Refining a minibinder against the Spo0A C-terminal domain

The starting design was an 81-residue helical minibinder, and its target was a sporulation initiation factor Spo0A C-terminal domain-containing protein from Pumilibacter.

Target sequence: MEKQVTRMTVQRLLISLGVTPKSNGYRYLTSAIMIKLEKRPGDVTMLRLCEQLGAENNATAASVERSMRFAIERAYNLNKLSGINDLFNAYVITKSPTLSDFIMYLVEYLDSFYQFDDLRIV

Starting binder: MSRRERLKREAKELLKSIDYYLEKGEKEKAKEVIREFIKIHFGNGELQAYYERRLKETDNPKALALAIAARYLKILKELEQ

Predicted structure:
């Protein structure tokens, strides 16, 4: 059976990267990553993702996007996003990443190492 | 240079090539480099098929390349133990 990435796994990763758990950005990023991990052909665009999260949280898509970008930028300014370099053993973070890049770095890492890994590595 | 060290260098060269092509706006060339890396280093298997499918679908080939390189290096480390 394929190991499923839980919401808690995503949350722990975000906290380790400096995204504080009481912020709107934390909640939105958690949900955005979970949605992307459940993907089907024709990945959800960032705009549609922010619209969905806005509707679910009585917020505009713009407010959702800004909350997430602020959380990422704050984590970068605290020098906590260097943890992404550790995930990939590479110098990935040289400047504050875009929202799309940040989400996709984590989605691809989690999908490769958690959802697929348990079923195939002995 | 040992076989392991050569293979590690090849993973780093993958990431450099991806950065080169993406800086030039040549996303499809970046994907071609990734596809060749998958073919050469993962052979025929579940992981190779998984990465080839992801490559066709992705809008962020750099994020995928990072995951591929990290997985490849983890596999090499496990074979050493």

The binder met the target mainly through its third and fourth helices. Along helix 4, Ala63, Leu64, Leu66, Ala67 and Ala70 lay against a largely helical target surface formed by Phe88, Val92, Met104, Tyr105, Glu108 and Phe113, with Arg71 and Lys74 also meeting Phe113. On helix 3, Glu46, Leu47 and Tyr50 gathered around the target's Phe116, while Tyr50, Tyr51 and Arg54 made polar bonds to its Asp111, Ser112 and Glu108, respectively.

All structures and binding effects here were computed from modelled interfaces, not measured. Each round altered the running best, initially the starting design. Swapped residues always belong to the binder, and the partners they touch to the target.

Round 1. The first swap was alanine 63 to valine, in helix 4, where the alanine rested against Met104, Tyr105 and Glu108. If this swap were made, the model suggested, binding would probably be severely compromised. No reliable placement of the binder emerged. Valine's branched side chain was probably too bulky for so close a fit, and Ala63 stayed.

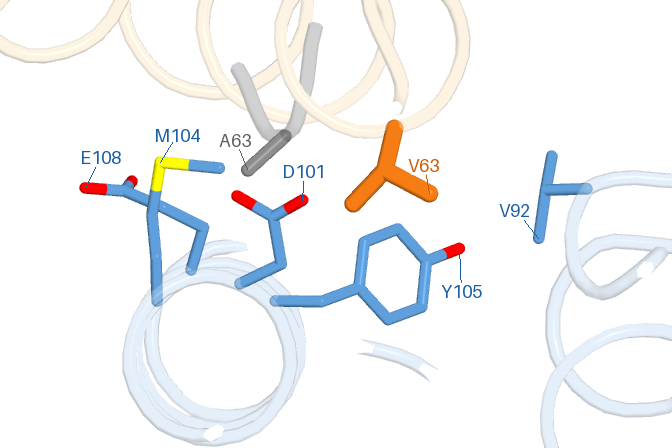
Alanine 63 to valine near Met104, Tyr105 and Glu108, with the old side chain gray, the new one orange and target residues blue. Dashes in these pictures mark polar contacts in a single prediction; the text follows the consensus of the predictions, so the two can differ.

Round 2. Two swaps fell in helix 3: leucine 47 to phenylalanine and arginine 54 to asparagine. The leucine had touched Phe116, and the arginine had formed a salt bridge with Glu108. Together they were predicted to weaken binding and were dropped. The binder sat differently, with Phe47 against Pro41 and Asn54 only grazing Ser100 and Met104. Losing the bridge may have let it shift, though either swap could have been responsible.

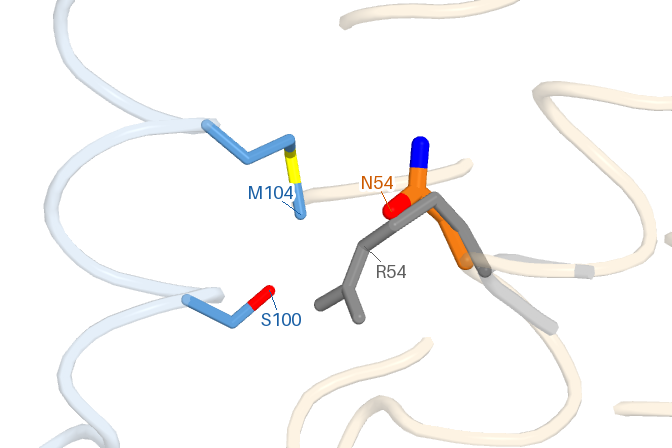
Arginine 54 to asparagine near Ser100 and Met104, with the old binder laid onto the new pose.

Round 3. In the loop between helices 3 and 4, the swap was aspartate 59 to glutamate. The aspartate had no lasting partner. Predicted affinity improved over the running best, and the swap was kept. Glu59 formed a salt bridge with Lys36 and leaned on Met104, while the binder's Glu57 gained contact with Pro41. One extra methylene apparently brought the same negative charge within reach of the lysine.

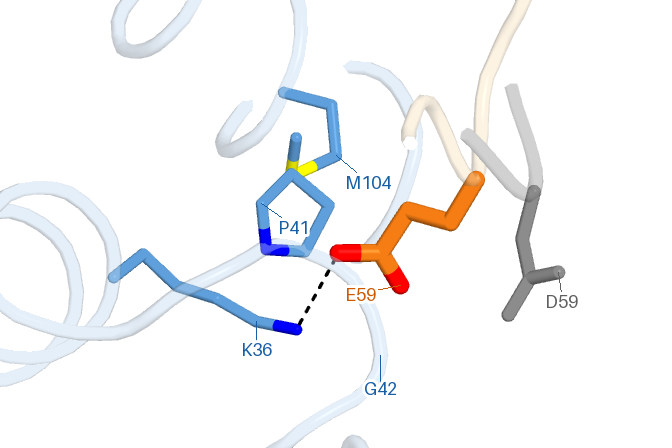
Aspartate 59 to glutamate beside Lys36, Pro41, Gly42 and Met104.

Round 4. Glutamate 57 to arginine was paired with alanine 63 to valine. The glutamate, in helix 3, had bridged to Arg40 and touched Pro41; the alanine still met Met104, Tyr105 and Glu108. Our model estimated that the pair greatly diminished binding, and both were discarded. The complex could not be modelled convincingly. Arg57 might repel Arg40, but valine alone had been enough to unsettle the starting design.

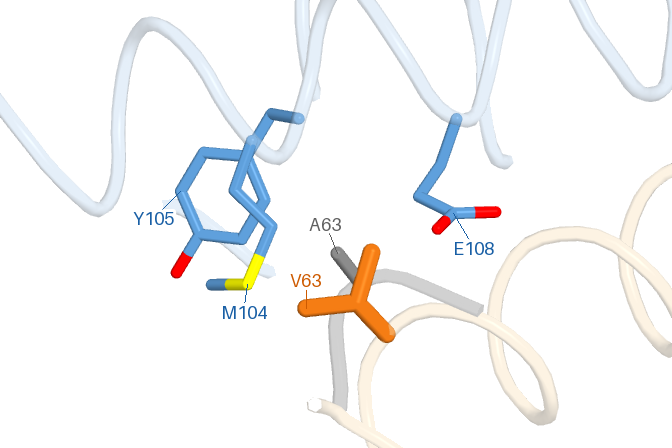
Alanine 63 to valine beside Met104, Tyr105 and Glu108.

Round 5. Next came leucine 47 to tyrosine and arginine 71 to lysine. The leucine touched Phe116; the arginine hydrogen-bonded to the Ser112 backbone and lay against Phe113 and Phe116. Placed in the running best, these swaps shifted predicted binding unfavorably and were set aside. Lys71 kept the bond and Phe113 but lost Phe116, and Tyr47 only brushed Asp118, Leu119 and Arg120. The binder's Tyr50 and Tyr51 also lost contacts with Ser112. Thinner coverage of Phe116 may explain the decline.

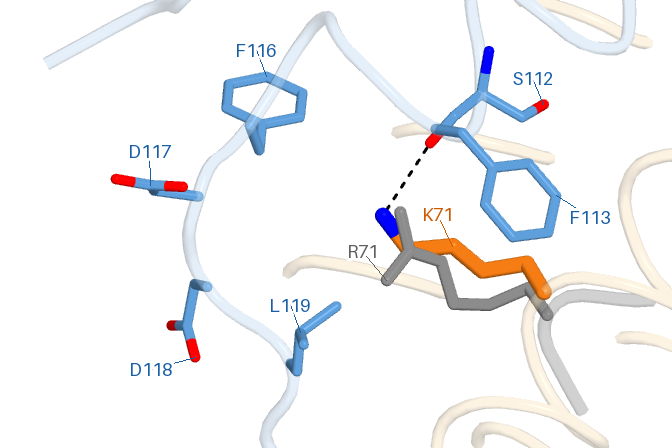
Arginine 71 to lysine near Ser112, Phe113 and Phe116.

Round 6. Glutamate 10 to serine, at a helix 1 position with no regular partner, accompanied arginine 71 to phenylalanine, which replaced the residue bonded to the Ser112 backbone. With these swaps, computed affinity fell, and neither was kept. Ser10 remained unengaged. Phe71 touched Ser112, Phe113 and Phe116 but could not make the hydrogen bond, and the binder's Tyr50 lost its bonds to Asp111 and Ser112. New contacts, from Arg54 to the target's Asp111 and Ile75 to its Ile121, apparently did not compensate.

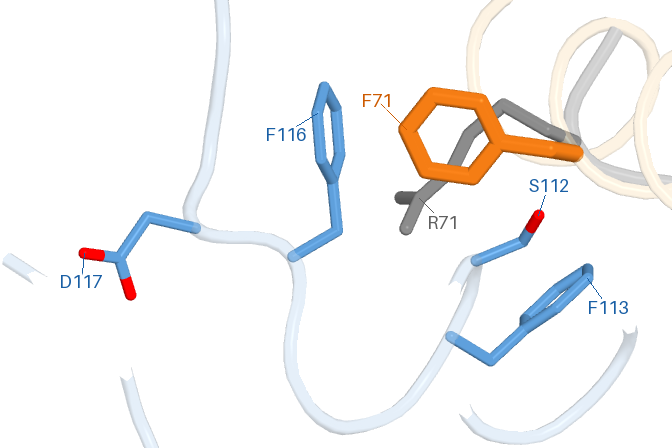
Arginine 71 to phenylalanine near Ser112, Phe113 and Phe116.

Round 7. Glutamate 59 to isoleucine was tried with leucine 64 to asparagine. The glutamate had engaged Lys36 and Met104, and the leucine, in helix 4, had rested on Glu108. Were both made, binding would be expected to suffer badly, so the running best stood. The binder found no dependable position. Isoleucine cannot form a salt bridge, and asparagine offers less nonpolar surface than leucine; either loss could have mattered.

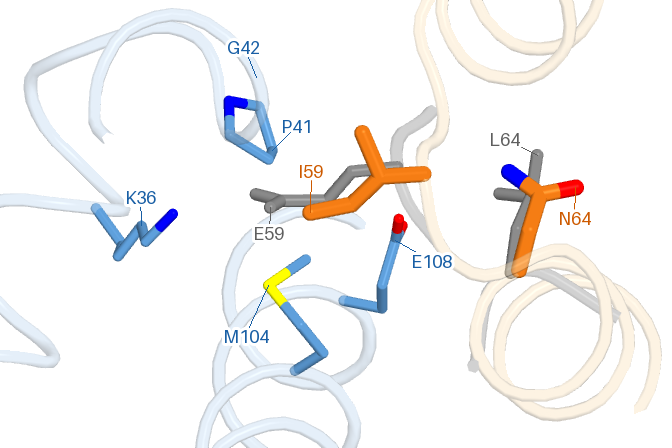
Glutamate 59 to isoleucine and leucine 64 to asparagine, with Lys36, Met104 and Glu108.

Round 8. Glutamate 59 to phenylalanine, again replacing the partner of Lys36, came with alanine 70 to methionine. That helix 4 alanine sat against Phe88 and Phe113. The pair was predicted to weaken binding sharply and was rejected. No trustworthy arrangement resulted. Besides the loss of the charge at 59, a long methionine may have crowded the aromatic rings at 70.

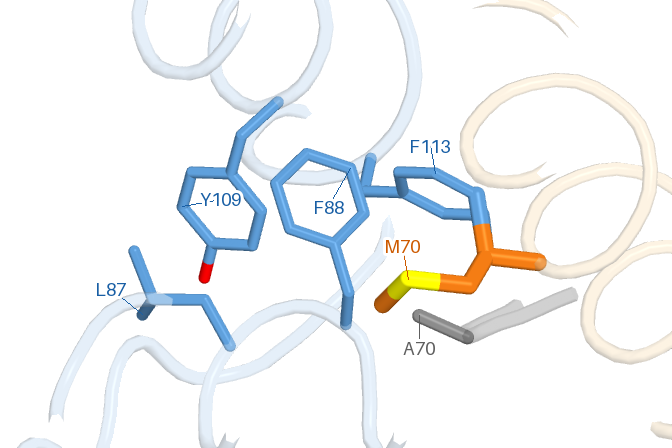
Alanine 70 to methionine among Leu87, Phe88, Tyr109 and Phe113.

Round 9. The swaps were leucine 64 to isoleucine and alanine 67 to glutamate, both at helix 4 positions touching Glu108. Modelled affinity declined steeply from the running best, which was retained. How the variant would sit was uncertain. Glutamate plausibly forced bulk and negative charge against Glu108, although isoleucine's altered branching may also have contributed.

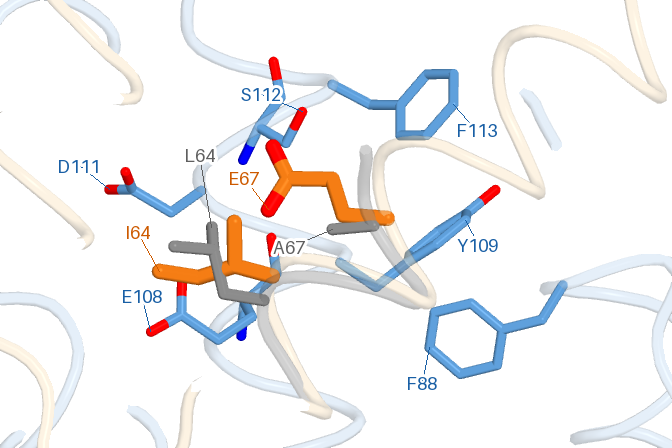
Alanine 67 to glutamate and leucine 64 to isoleucine near Glu108, Tyr109 and Ser112, with the variant laid onto the earlier design's pose.

Round 10. Tyrosine 51 to leucine and arginine 71 to glutamate replaced residues that both hydrogen-bonded to Ser112, the arginine also touching Phe113 and Phe116. Our model estimated a large loss of binding, and neither swap survived. It gave no credible complex. Neither new side chain can donate a hydrogen bond, so Ser112 was probably left poorly anchored.

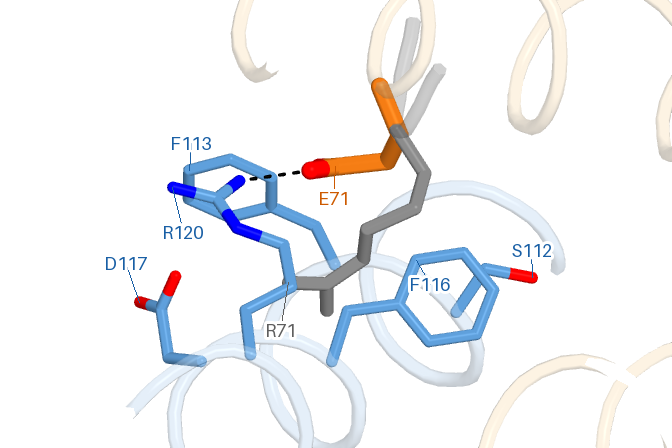
Arginine 71 to glutamate near Ser112, Phe113, Phe116 and Asp117.

Round 11. Arginine 71 to phenylalanine was now tried alone, at the position contacting Ser112, Phe113 and Phe116. Placed in the running best, it moved predicted binding unfavorably, and arginine stayed. The ring touched only Phe113, and the binder's Tyr50 lost its hold on Ser112, although Arg54 gained contact with the target's Asp111. Thus the decline in round 6 did not require Ser10. This site seemed to need arginine's reach and polar tip despite its aromatic surroundings.

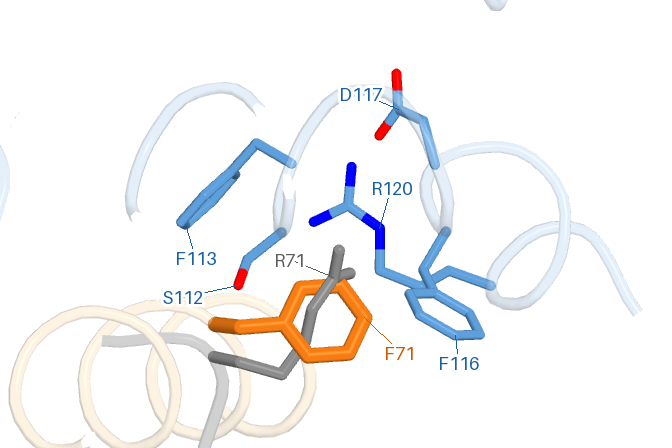
Arginine 71 to phenylalanine as a single swap, near Ser112, Phe113 and Phe116.

Round 12. Leucine 66 to isoleucine altered the helix 4 residue nestled against Phe88, Val92 and Tyr105. With this swap, expected affinity fell, and it was dropped. Ile66 kept the same partners, but the binder's Arg54 lost a salt bridge to Asp111 and its Glu59 lost contact with Met104. Branching nearer the backbone may have nudged the helix enough to disturb these other contacts.

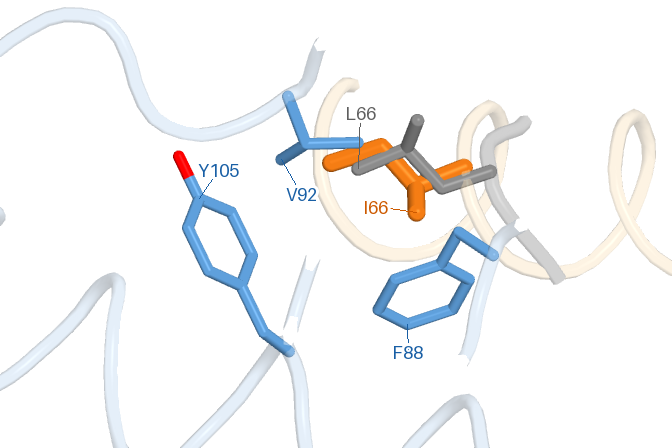
Leucine 66 to isoleucine against Phe88, Val92 and Tyr105.

Round 13. Alanine 67 to tyrosine was combined with lysine 74 to tyrosine, replacing helix 4 residues that touched Glu108 and Phe113, respectively. If both were made, predicted binding would be heavily compromised, so neither was adopted. The model could not seat the binder with any certainty. As in round 9, a larger residue at 67 may have lacked room, but it was never tested alone.

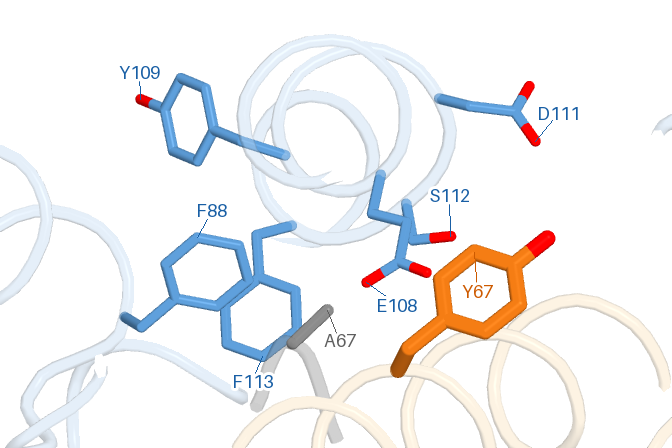
Alanine 67 to tyrosine near Phe88, Glu108, Tyr109 and Phe113.

Round 14. Alanine 11 to glutamine, at an unengaged helix 1 position, joined leucine 47 to tyrosine, beside Phe116. The pair was predicted to strengthen binding and was carried forward. Gln11 skimmed Phe88, Asn89 and Ala90, and Tyr47 lay against Phe116, although the binder's Tyr50 lost its Ser112 contacts. Unlike in round 5, Arg71 was present and the tyrosine met Phe116. That aromatic pairing may have helped, but the credit could not be divided.

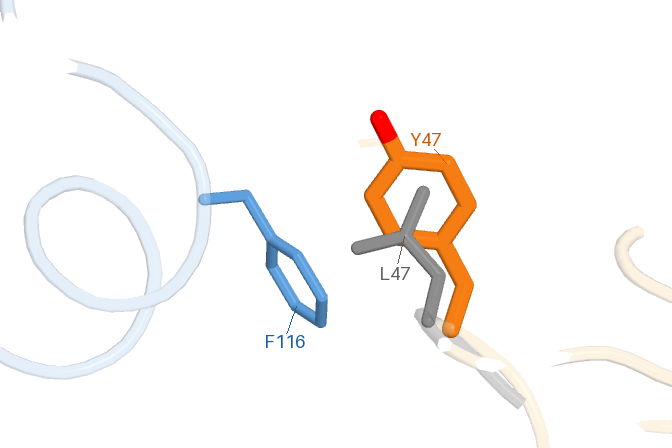
Leucine 47 to tyrosine beside Phe116.

Round 15. Glutamate 23 to serine was made with asparagine 60 to serine. The glutamate, in helix 1, had no consistent partner; the loop asparagine hydrogen-bonded to Asp101 and touched Met104. Computed affinity improved over the running best, and both swaps were kept. Ser23 remained unengaged, while Ser60 kept Met104 but gave up the Asp101 bond. The binder's Glu59 gained a hydrogen bond to the Gly42 backbone. A smaller neighbor may have let the loop settle, though neither swap was isolated.

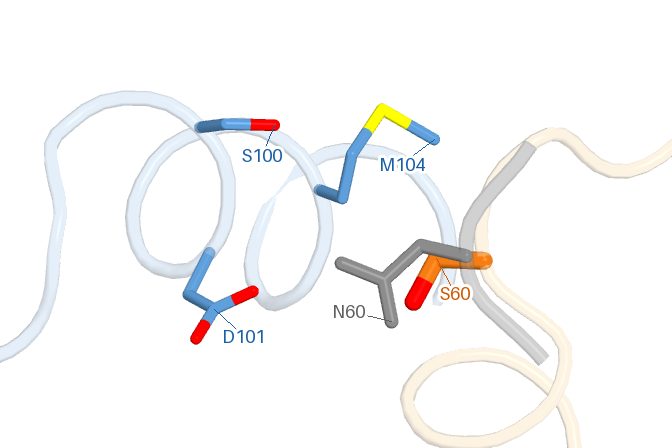
Asparagine 60 to serine near Ser100, Asp101 and Met104.

Round 16. Tyrosine 21 to histidine, in helix 1, and tyrosine 72 to alanine, in helix 4, replaced residues with no persistent hold on the target. Our model estimated that binding was essentially unchanged, and the running best stayed. Neither replacement engaged the target, which probably explains the indifference.

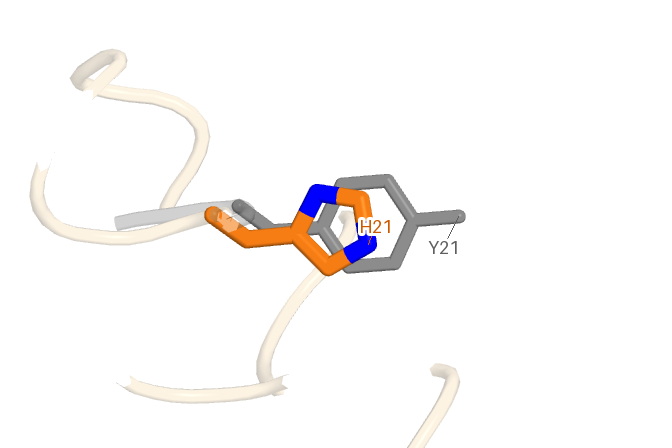
Tyrosine 21 to histidine, with no target residue near enough to draw.

Round 17. Glutamate 46 to arginine was paired with glutamate 59 to aspartate. Glu46, in helix 3, touched Phe116, and Glu59 bonded to Lys36 and the Gly42 backbone. In the running best, these swaps shifted modelled binding unfavorably and were discarded. Arg46 still met Phe116, but Asp59 lost both bonds and sat near the similarly charged Asp43. Although two residues changed, this agreed with round 3, where glutamate's length appeared to matter.

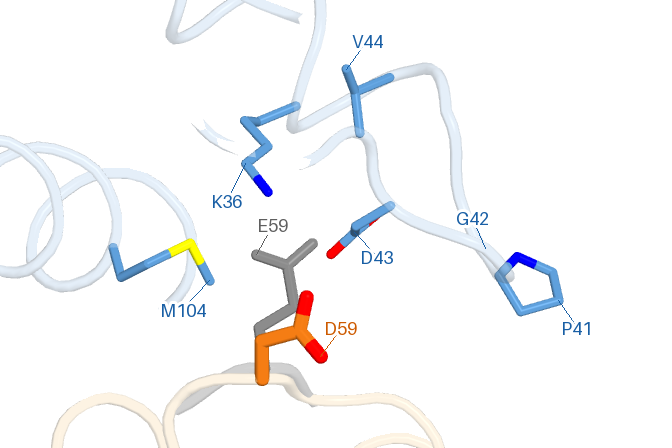
Glutamate 59 to aspartate near Lys36, Gly42 and Asp43.

Round 18. Lysine 62 to aspartate and arginine 71 to glutamine both fell in helix 4. The lysine had grazed Tyr105; the arginine now bridged to Asp118 as well as contacting Ser112, Phe113 and Phe116. With this pair, predicted affinity fell a long way, and both were rejected. Asp62 lay near Asp101, and Gln71 retained only Phe113. Charge repulsion and lost polar bonds may both have contributed.

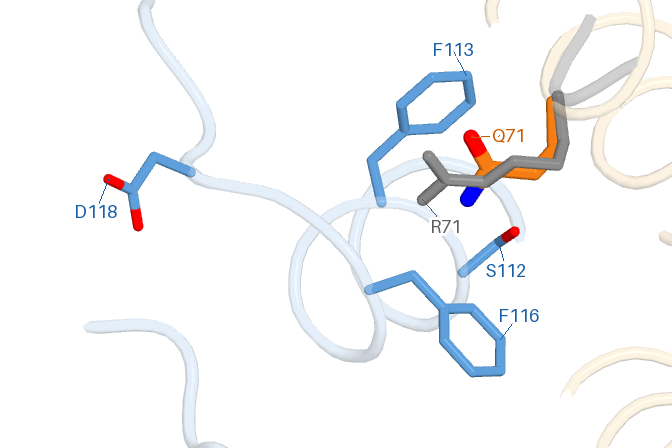
Arginine 71 to glutamine near Ser112, Phe113, Phe116 and Asp118.

Round 19. Valine 33 to lysine altered a helix 2 residue with no regular target contact. If this swap were made, binding would probably be compromised, according to the model, and valine stayed. Lys33 had no partner either, so the contacts did not explain the result.

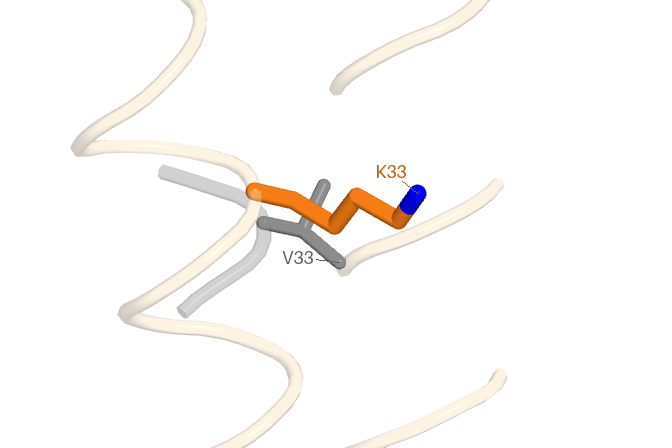
Valine 33 to lysine, with no target residue near enough to draw.

The best design overall came from round 15. It carried alanine 11 to glutamine, glutamate 23 to serine, leucine 47 to tyrosine, aspartate 59 to glutamate and asparagine 60 to serine. Its interface was modelled with confidence, and it was predicted to bind far better than the start.

Final binder: MSRRERLKREQKELLKSIDYYLSKGEKEKAKEVIREFIKIHFGNGEYQAYYERRLKETESPKALALAIAARYLKILKELEQ

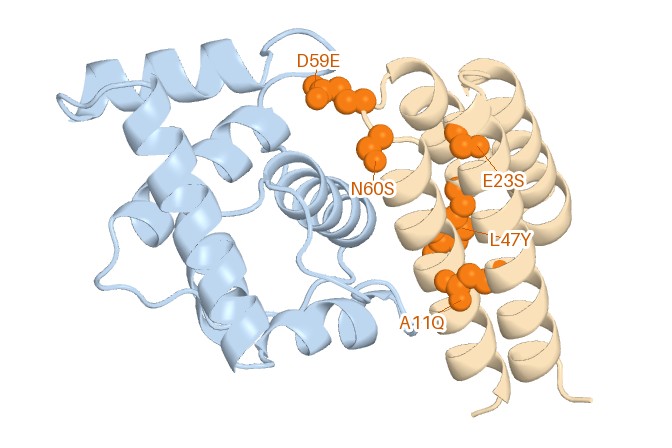
The final complex, with the target pale blue, the binder pale orange and side chains that differ from the start as orange spheres.

Against this target, the predictions favor a close-fitting helix 4. They favor alanine at binder position 63, facing Met104, Tyr105 and Glu108, and leucine over isoleucine at 66, facing Phe88, Val92 and Tyr105. Ala67, Ala70 and Leu64 also appear worth keeping, although their replacements were tested only in pairs.

Around that core, the predictions favor long charged side chains: glutamate at 59 for the target's Lys36 and Gly42, and arginine at 71 for its Ser112, Phe113, Phe116 and Asp118. On evidence from paired swaps, they also support Arg54 opposite Glu108 and Asp111, Tyr51 at Ser112, Tyr47 against Phe116 and a small serine at 60. The binder's Tyr50, never swapped, bonded to Asp111 in the final model. They argue against extra bulk at the interface alanines, shortening or neutralizing the side chain at 59, replacing Arg71, and placing acidic groups beside the target's Asp43, Asp101 or Glu108.